# Designing a minibinder for an XRE family regulator

The target is an XRE family transcriptional regulator from Burkholderiaceae, possibly a single domain of it.

Target sequence: MLPTTRKKLRGKKEEIGAEYPLAIAMALKEELGGSRQTIKKLARWTGASERTVQNWLGGVRGPSGPHLVALAKHSPAVHFAYLSMTGRADGPTSDVNASVALLREALALLTACRLS

Starting binder sequence: SLKALIRYVETLIREGKAVNRAVKAKLARLEKRPPSGEVEEAFNTHSIADSKLQTAINILEATLRELKAQ

Structure prediction before any mutation:
């Protein structure tokens, strides 16, 4: 009875949870990369430990609410990822997200190509 | 923050165009090679990437114009 309702909510919660860490990781990597310098920069922006930042970049864990706010203040890519996830992206923000997706797809194709 | 967004979009355009130039140069080199399954596959892959890059750049340039008009 309640397990069925919990399963339904848990499934949706788990799906959203998986999307959030990945979306933030992709936004950060696309804008800043994943270098040691990037890790130090993100730690300075947020007050988080470098281990915590590494978990964000790896998509293992999403930032907490306060960390997300700090990231969004400094990172347009995180800001756009947040708006996209809330369904409030429109006009310029939505167009930027669509363009970034196309750039990622093109780079993935080129990276997978074996012939140099 | 509008200035930050404009700068971000300008960066994406610049970097996207650099990649697109490299892809077009690769396509030209592939066209000169003897046909093979491997060459054909690489050509098709780069053609698709070129199309996605051009579309992204076109969207970004239109977006930049809108942002600067604000």

Every structure and outcome described here is a computed prediction that has not been checked by measurement.

## Around target Leu109 and Leu110

Trial 1 mutates Val23 to Tyr in the binder's helix 1, and predicted binding goes down. Valine rests against target Leu110. Tyrosine keeps that contact and reaches target Ala106, hydrogen bonding to its backbone. However, binder Val19 leaves target Leu107, and binder Lys26 loses its hydrogen bond to the backbone of target Ser116. The ring probably unsettles its neighbours, and valine stays.

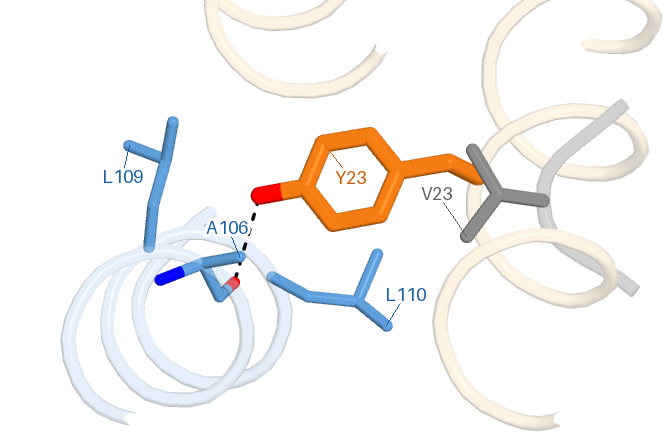
Val23 to Tyr beside target Ala106, Leu109 and Leu110, with the old side chain gray, the new one orange and target residues blue. These views use one predicted model apiece and draw its polar contacts as dashes; the discussion ignores those that don't recur across predictions.

Trial 2 changes Ile48 to Glu in helix 2. Modelled with the target, this variant is seemingly no different as a binder. Both side chains lie against target Leu109, so glutamate's methylene groups may supply all the nonpolar surface needed. The starting design remains the running best.

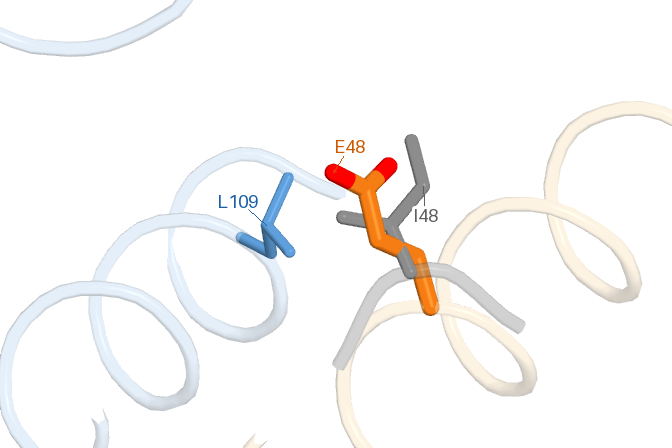
Ile48 to Glu beside target Leu109.

Trial 3 introduces Arg33 to Thr, Ala49 to Leu and Ile59 to Ala, and the result is a steep decline in predicted binding. Originally, Arg33 in the binder's loop touches target Leu115, while in helix 2 Ala49 meets target Ala106 and Leu110, and Ile59 meets target Asp95. The variant cannot be placed reliably on the target, so there are no new contacts to interpret. None of the mutations can be singled out, and none is kept.

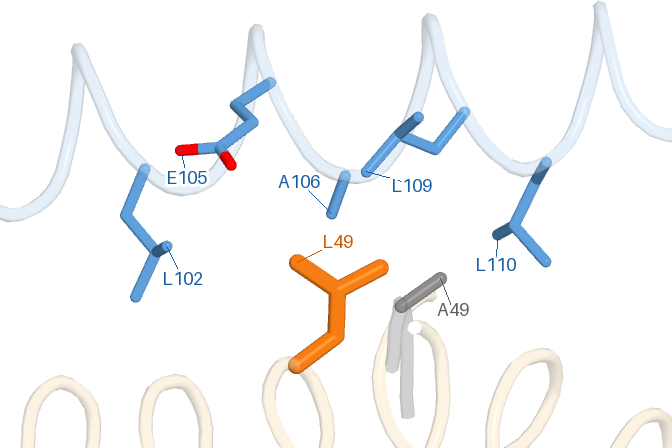
Ala49 to Leu with target Leu102, Glu105, Ala106, Leu109 and Leu110.

## Near target His74, Asp95 and Leu103

Trial 4 combines Ala4 to Met, Leu5 to Asp and Ile48 to Glu. Versus the running best, it is predicted to bind better. At the start of helix 1, Ala4 only grazes target Pro76, whereas the longer methionine reaches target His74. Asp5 lies against target Phe80 as leucine did, and Glu48 still meets target Leu109. Since Glu48 alone made little difference, the gain probably comes from position 4, position 5 or both. All three mutations carry forward.

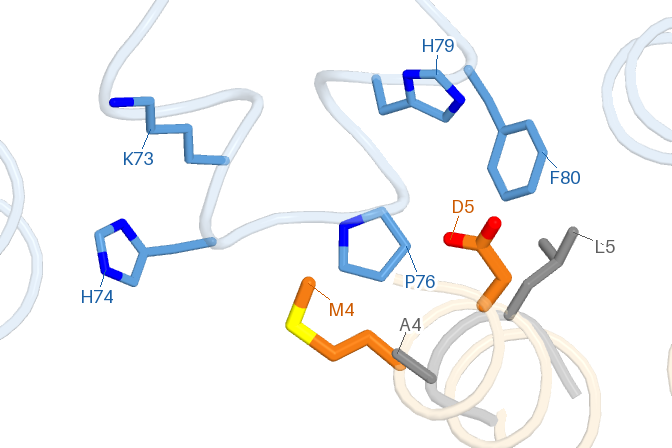
Ala4 to Met and Leu5 to Asp with target Lys73, His74, Pro76, His79 and Phe80.

Trial 5 changes Ala62 to Pro, late in helix 2, and the predicted outcome against the running best is a gain. Neither residue makes a lasting target contact, but neighbouring binder Thr63 now meets target Asp95. Proline lacks a backbone NH and tends to bend or end helices, so it may reposition this stretch. Pro62 is kept.

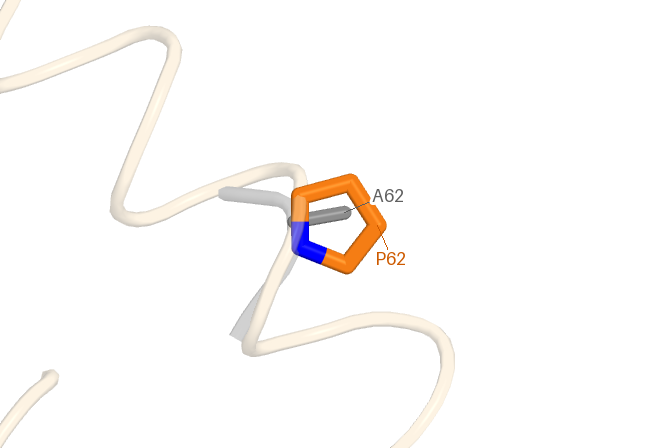
Ala62 to Pro, with no target residue near enough to be drawn.

Trial 6 mutates Gly16 to Ala in helix 1, and predicted binding stays about level. The added methyl turns a glancing contact with target Leu103 into a closer one. Alanine also generally suits helices better than glycine, but neither advantage registers, and Gly16 stays.

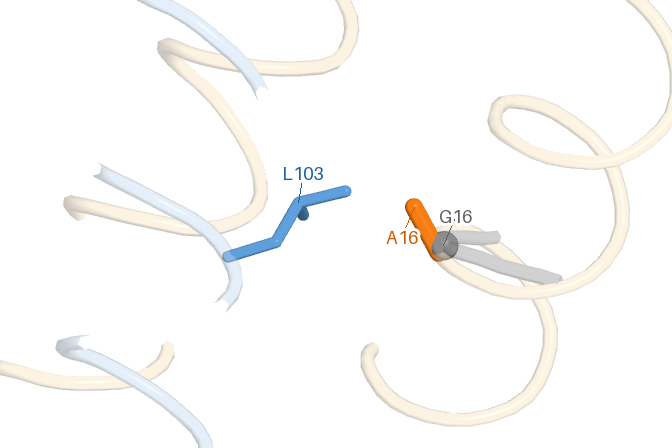
Gly16 to Ala beside target Leu103.

## Facing target Ala106 and Leu110

Trial 7 makes the mutations Val23 to Tyr, Val39 to Trp and Ala49 to Lys. The modelled variant appears to be a much weaker binder. In the running best, Val23 and Ala49 both meet target Leu110, and Val39, early in helix 2, brushes target Leu115. The variant finds no convincing bound position. Crowding is plausible, as every replacement is larger and Tyr23 was already unfavorable alone. The set is discarded.

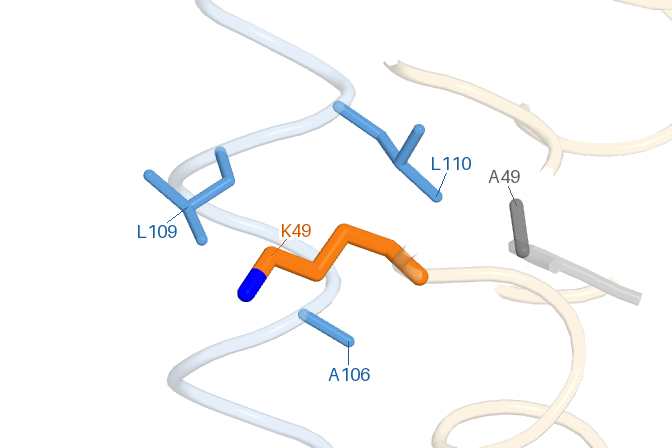
Ala49 to Lys with target Ala106, Leu109 and Leu110.

Trial 8 brings in Ala49 to Phe, Leu53 to Met and Ile59 to Asn, all in helix 2, and a large decline in predicted binding follows. The binder shifts on the target. Phe49 adds target Leu107 to alanine's partners, Met53 trades target Ala106 for Phe80 and Leu103, and Asn59 gives up target Asp95 and only skims Ser99. Binder Asp5 also leaves target Phe80, and binder Tyr8 leaves target Glu31 and Pro76. The new contacts apparently cannot make up for the displacement, though its cause is not isolated. None of these mutations is kept.

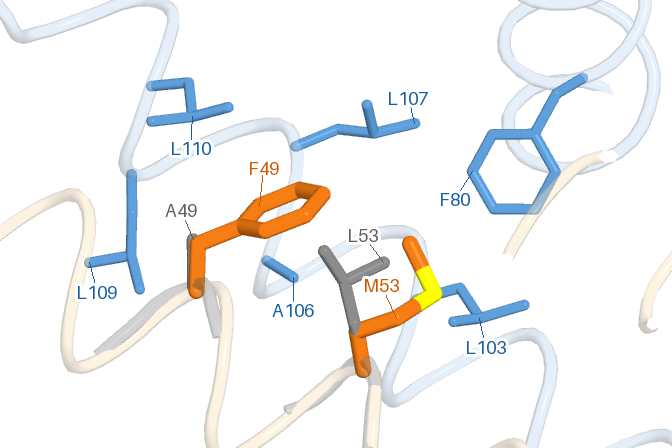
Ala49 to Phe and Leu53 to Met, with the old binder overlaid on the new pose, among target Phe80, Leu103, Ala106, Leu107, Leu109 and Leu110.

## Helix 1 and the ends of the binder

Trial 9 returns Met4 to Ala. Versus the running best, it is predicted to bind far worse. In this comparison methionine lightly touches target Lys73, His74 and Pro76, while alanine grazes only Pro76. Such faint contacts hardly explain so large a loss, but the reversal shows that methionine matters here and suggests it contributed in trial 4. Met4 stays.

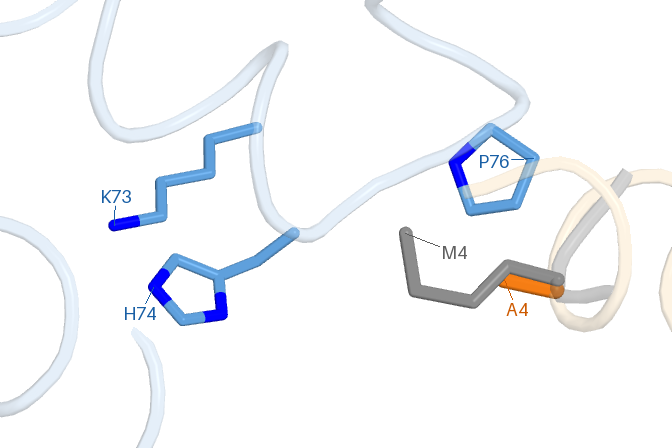
Met4 to Ala beside target Lys73, His74 and Pro76.

Trial 10 changes Val23 to Trp, and the computed outcome for binding is a heavy loss. Tryptophan keeps valine's contact with target Leu110, hydrogen bonds to its backbone and reaches target Cys113. Meanwhile, binder His46 loses target Leu110, and binder Val19 again loses target Leu107. As with tyrosine, an added hydrogen bond does not seem to repay the disruption from a bulky ring. Valine stays.

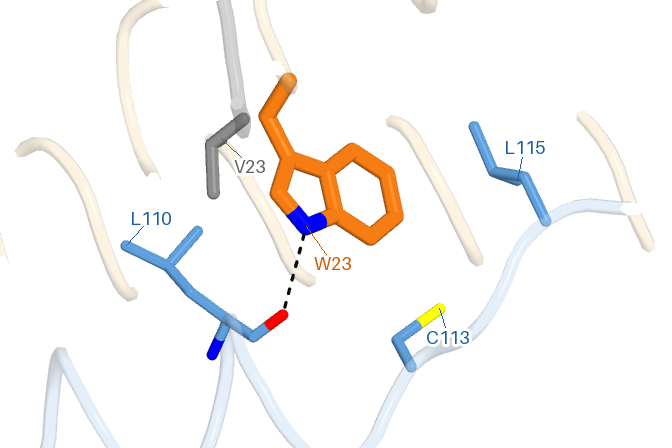
Val23 to Trp, with the old binder overlaid on the new pose, beside target Leu110, Cys113 and Leu115.

Trial 11 mutates Glu15 to Lys in helix 1, and predicted binding goes up. Glutamate has no persistent target contact, while lysine just reaches target Glu30 and Glu31. Binder Met4 also settles against target His74. No salt bridge appears, but replacing a negative charge with a positive one near this acidic patch probably helps, since electrostatics acts beyond direct contact. Lys15 joins the running best.

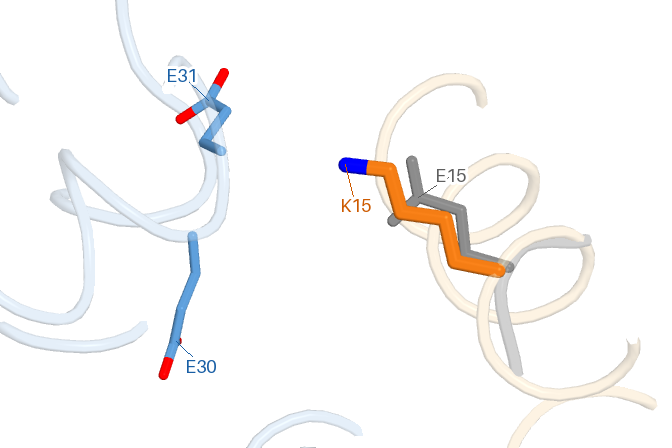
Glu15 to Lys beside target Glu30 and Glu31.

Trial 12 changes Glu66 to Asp near the end of helix 2. In the model, this variant binds about as well as the running best. The shorter side chain keeps its charge but loses glutamate's contact with target Pro92, which suggests that this contact contributes little. Glu66 is retained.

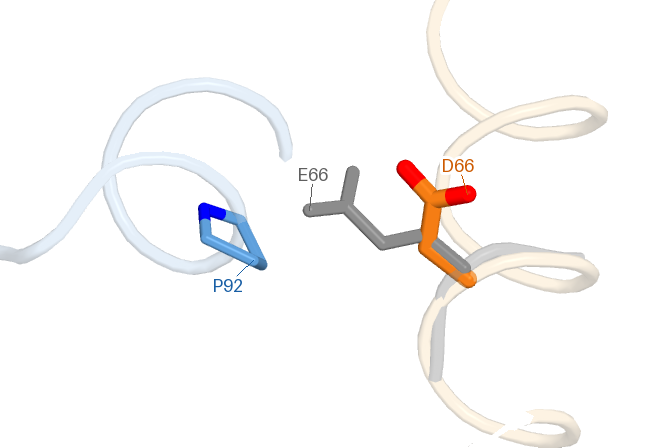
Glu66 to Asp beside target Pro92.

Trial 13 introduces Asp5 to Thr, giving a sharp decline in predicted binding. Both residues lie against target Phe80, and binder Leu12 even gains a contact with target Leu103, so the contacts do not explain the result. Aspartate's charge often suits the first turns of a helix, whereas threonine's branching suits helices poorly, but this is only a possible reason. Asp5 stays.

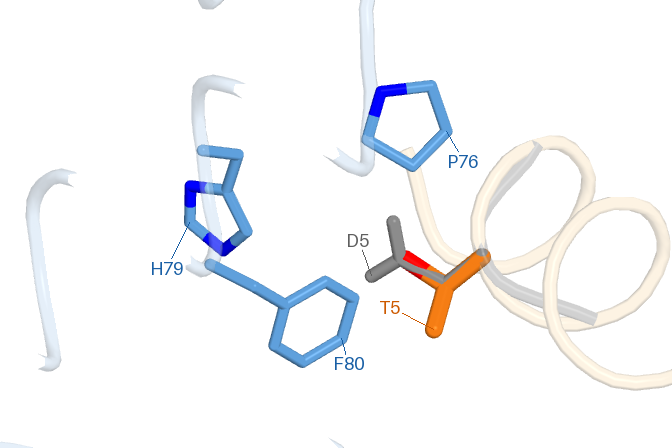
Asp5 to Thr with target Pro76, His79 and Phe80.

Trial 14 combines Tyr8 to Leu, Arg33 to Ile and His46 to Tyr. Versus the running best, it is expected to bind much worse. Tyr8 in helix 1 spreads across target Glu31, Pro76, Ala77 and Phe80, whereas leucine merely grazes target Val96. Binder Met4 and Asp5 also lose target His74 and Phe80, respectively. Ile33 gives up arginine's faint contact with target Leu115, while Tyr46 in helix 2 keeps histidine's partners, target Leu110 and Cys113. Losing the ring at position 8 is a plausible cause, though it is not tested alone. The set is dropped.

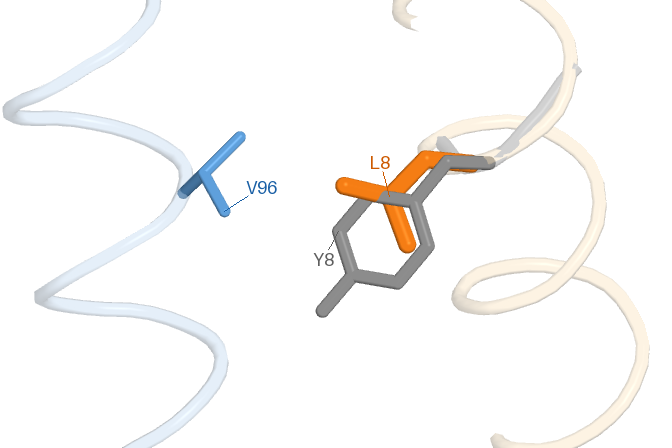
Tyr8 to Leu, with the old binder overlaid on the new pose, beside target Val96.

## Helix 2 along the target's C-terminal helix

Trial 15 changes Ile59 to Leu, and the predicted outcome for binding is a wash. Isoleucine sits against target Asp95, while leucine lightly touches target Asp95, Ala98, Ser99 and Leu102. Either shape of this similarly sized nonpolar side chain seems acceptable. Ile59 stays.

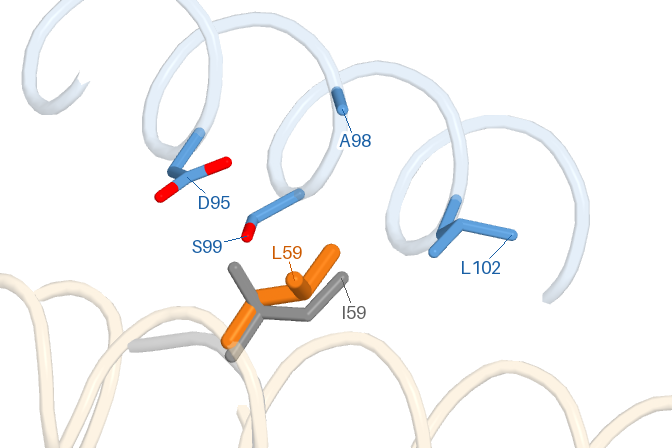
Ile59 to Leu with target Asp95, Ala98, Ser99 and Leu102.

Trial 16 mutates Ala49 to Tyr, and predicted binding falls a long way. Alanine nestles against target Ala106 and Leu110. Tyrosine keeps Ala106 but leaves Leu110 for target Leu102, Glu105 and Leu109, hydrogen bonding to Glu105. Binder Tyr8 and Lys15 gain hydrogen bonds to target Glu30, yet binder Lys26, Ala42 and His46 lose their hold on target Ser116, Leu115 and Leu110, respectively. The ring probably pries this end of the interface apart. The mutation is not kept.

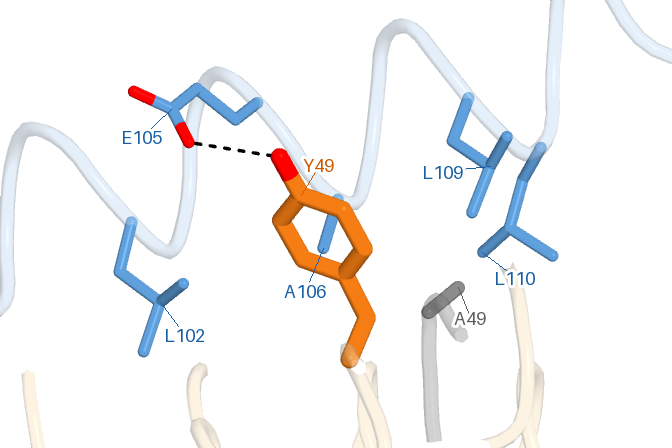
Ala49 to Tyr with target Leu102, Glu105, Ala106, Leu109 and Leu110.

Trial 17 changes Ala49 to Leu on its own. The modelled variant is seemingly a weaker binder, though the loss is smaller than with tyrosine. Leucine keeps target Ala106 but swaps Leu110 for Leu109, and binder Lys26, Ala42 and His46 lose the same contacts as before. Even a nonpolar side chain of moderate size appears too large here, which may explain part of the result in trial 3. Ala49 stays.

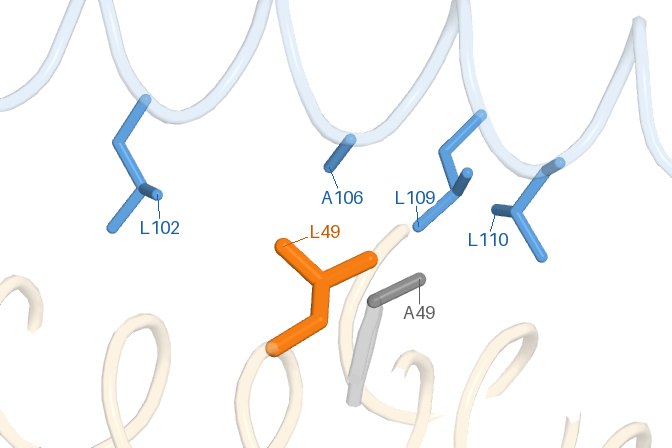
Ala49 to Leu with target Leu102, Ala106, Leu109 and Leu110.

Trial 18 introduces Lys52 to Arg, with no real shift in predicted binding. Both side chains lie along target Leu102, Ala106 and Leu109 and form a salt bridge with target Glu105. Either seems to provide a suitable nonpolar stem and positive tip. Lys52 is retained.

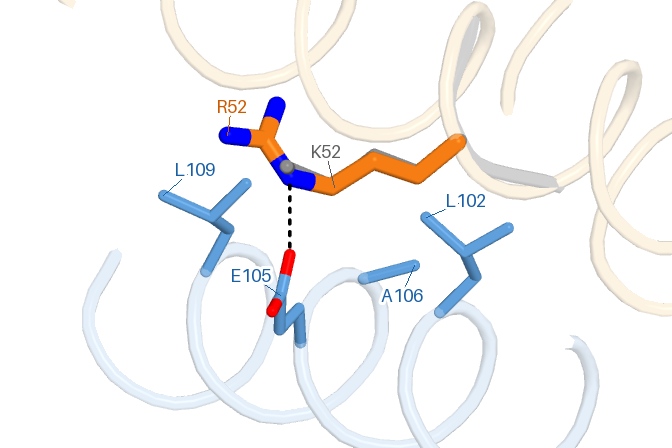
Lys52 to Arg with target Leu102, Glu105, Ala106 and Leu109.

## The whole interface

The best design overall comes from trial 11 and carries Ala4 to Met, Leu5 to Asp, Glu15 to Lys, Ile48 to Glu and Ala62 to Pro. It is predicted to bind far better than the starting design, with a confidently modelled interface.

Final binder sequence: SLKMDIRYVETLIRKGKAVNRAVKAKLARLEKRPPSGEVEEAFNTHSEADSKLQTAINILEPTLRELKAQ

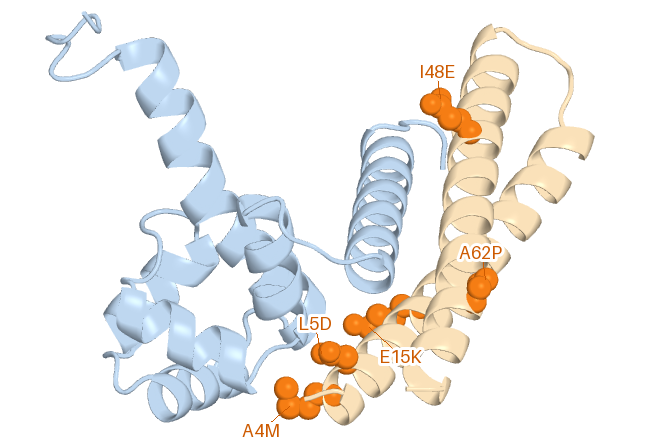
The final complex, with the target pale blue, the binder pale orange and side chains that differ from the start as orange spheres.

The predictions favor a close fit to the target's leucine-rich C-terminal helix. At the binder's core they favor small nonpolar side chains: Ala49 against target Ala106 and Leu110, and Val23 against target Leu110. Binder Val19, His46, Leu53 and Ala56 line the same target helix, although their individual contributions are untested. Binder position 52 accepts lysine or arginine opposite target Glu105, and positions 16, 48, 59 and 66 tolerate the single substitutions tried.

In helix 1, the predictions favor a long methionine at position 4 near target His74, aspartate over threonine at position 5 beside target Phe80, and a positive charge at position 15 near target Glu30 and Glu31. Binder Tyr8 looks worth preserving for its broad contact. Late in helix 2, proline is favored at position 62, apparently through an indirect effect.

The main thing to avoid is extra bulk at binder positions 23 and 49. Every larger side chain tried alone at either position adds contacts of its own, costs its neighbours some of theirs and lowers predicted binding.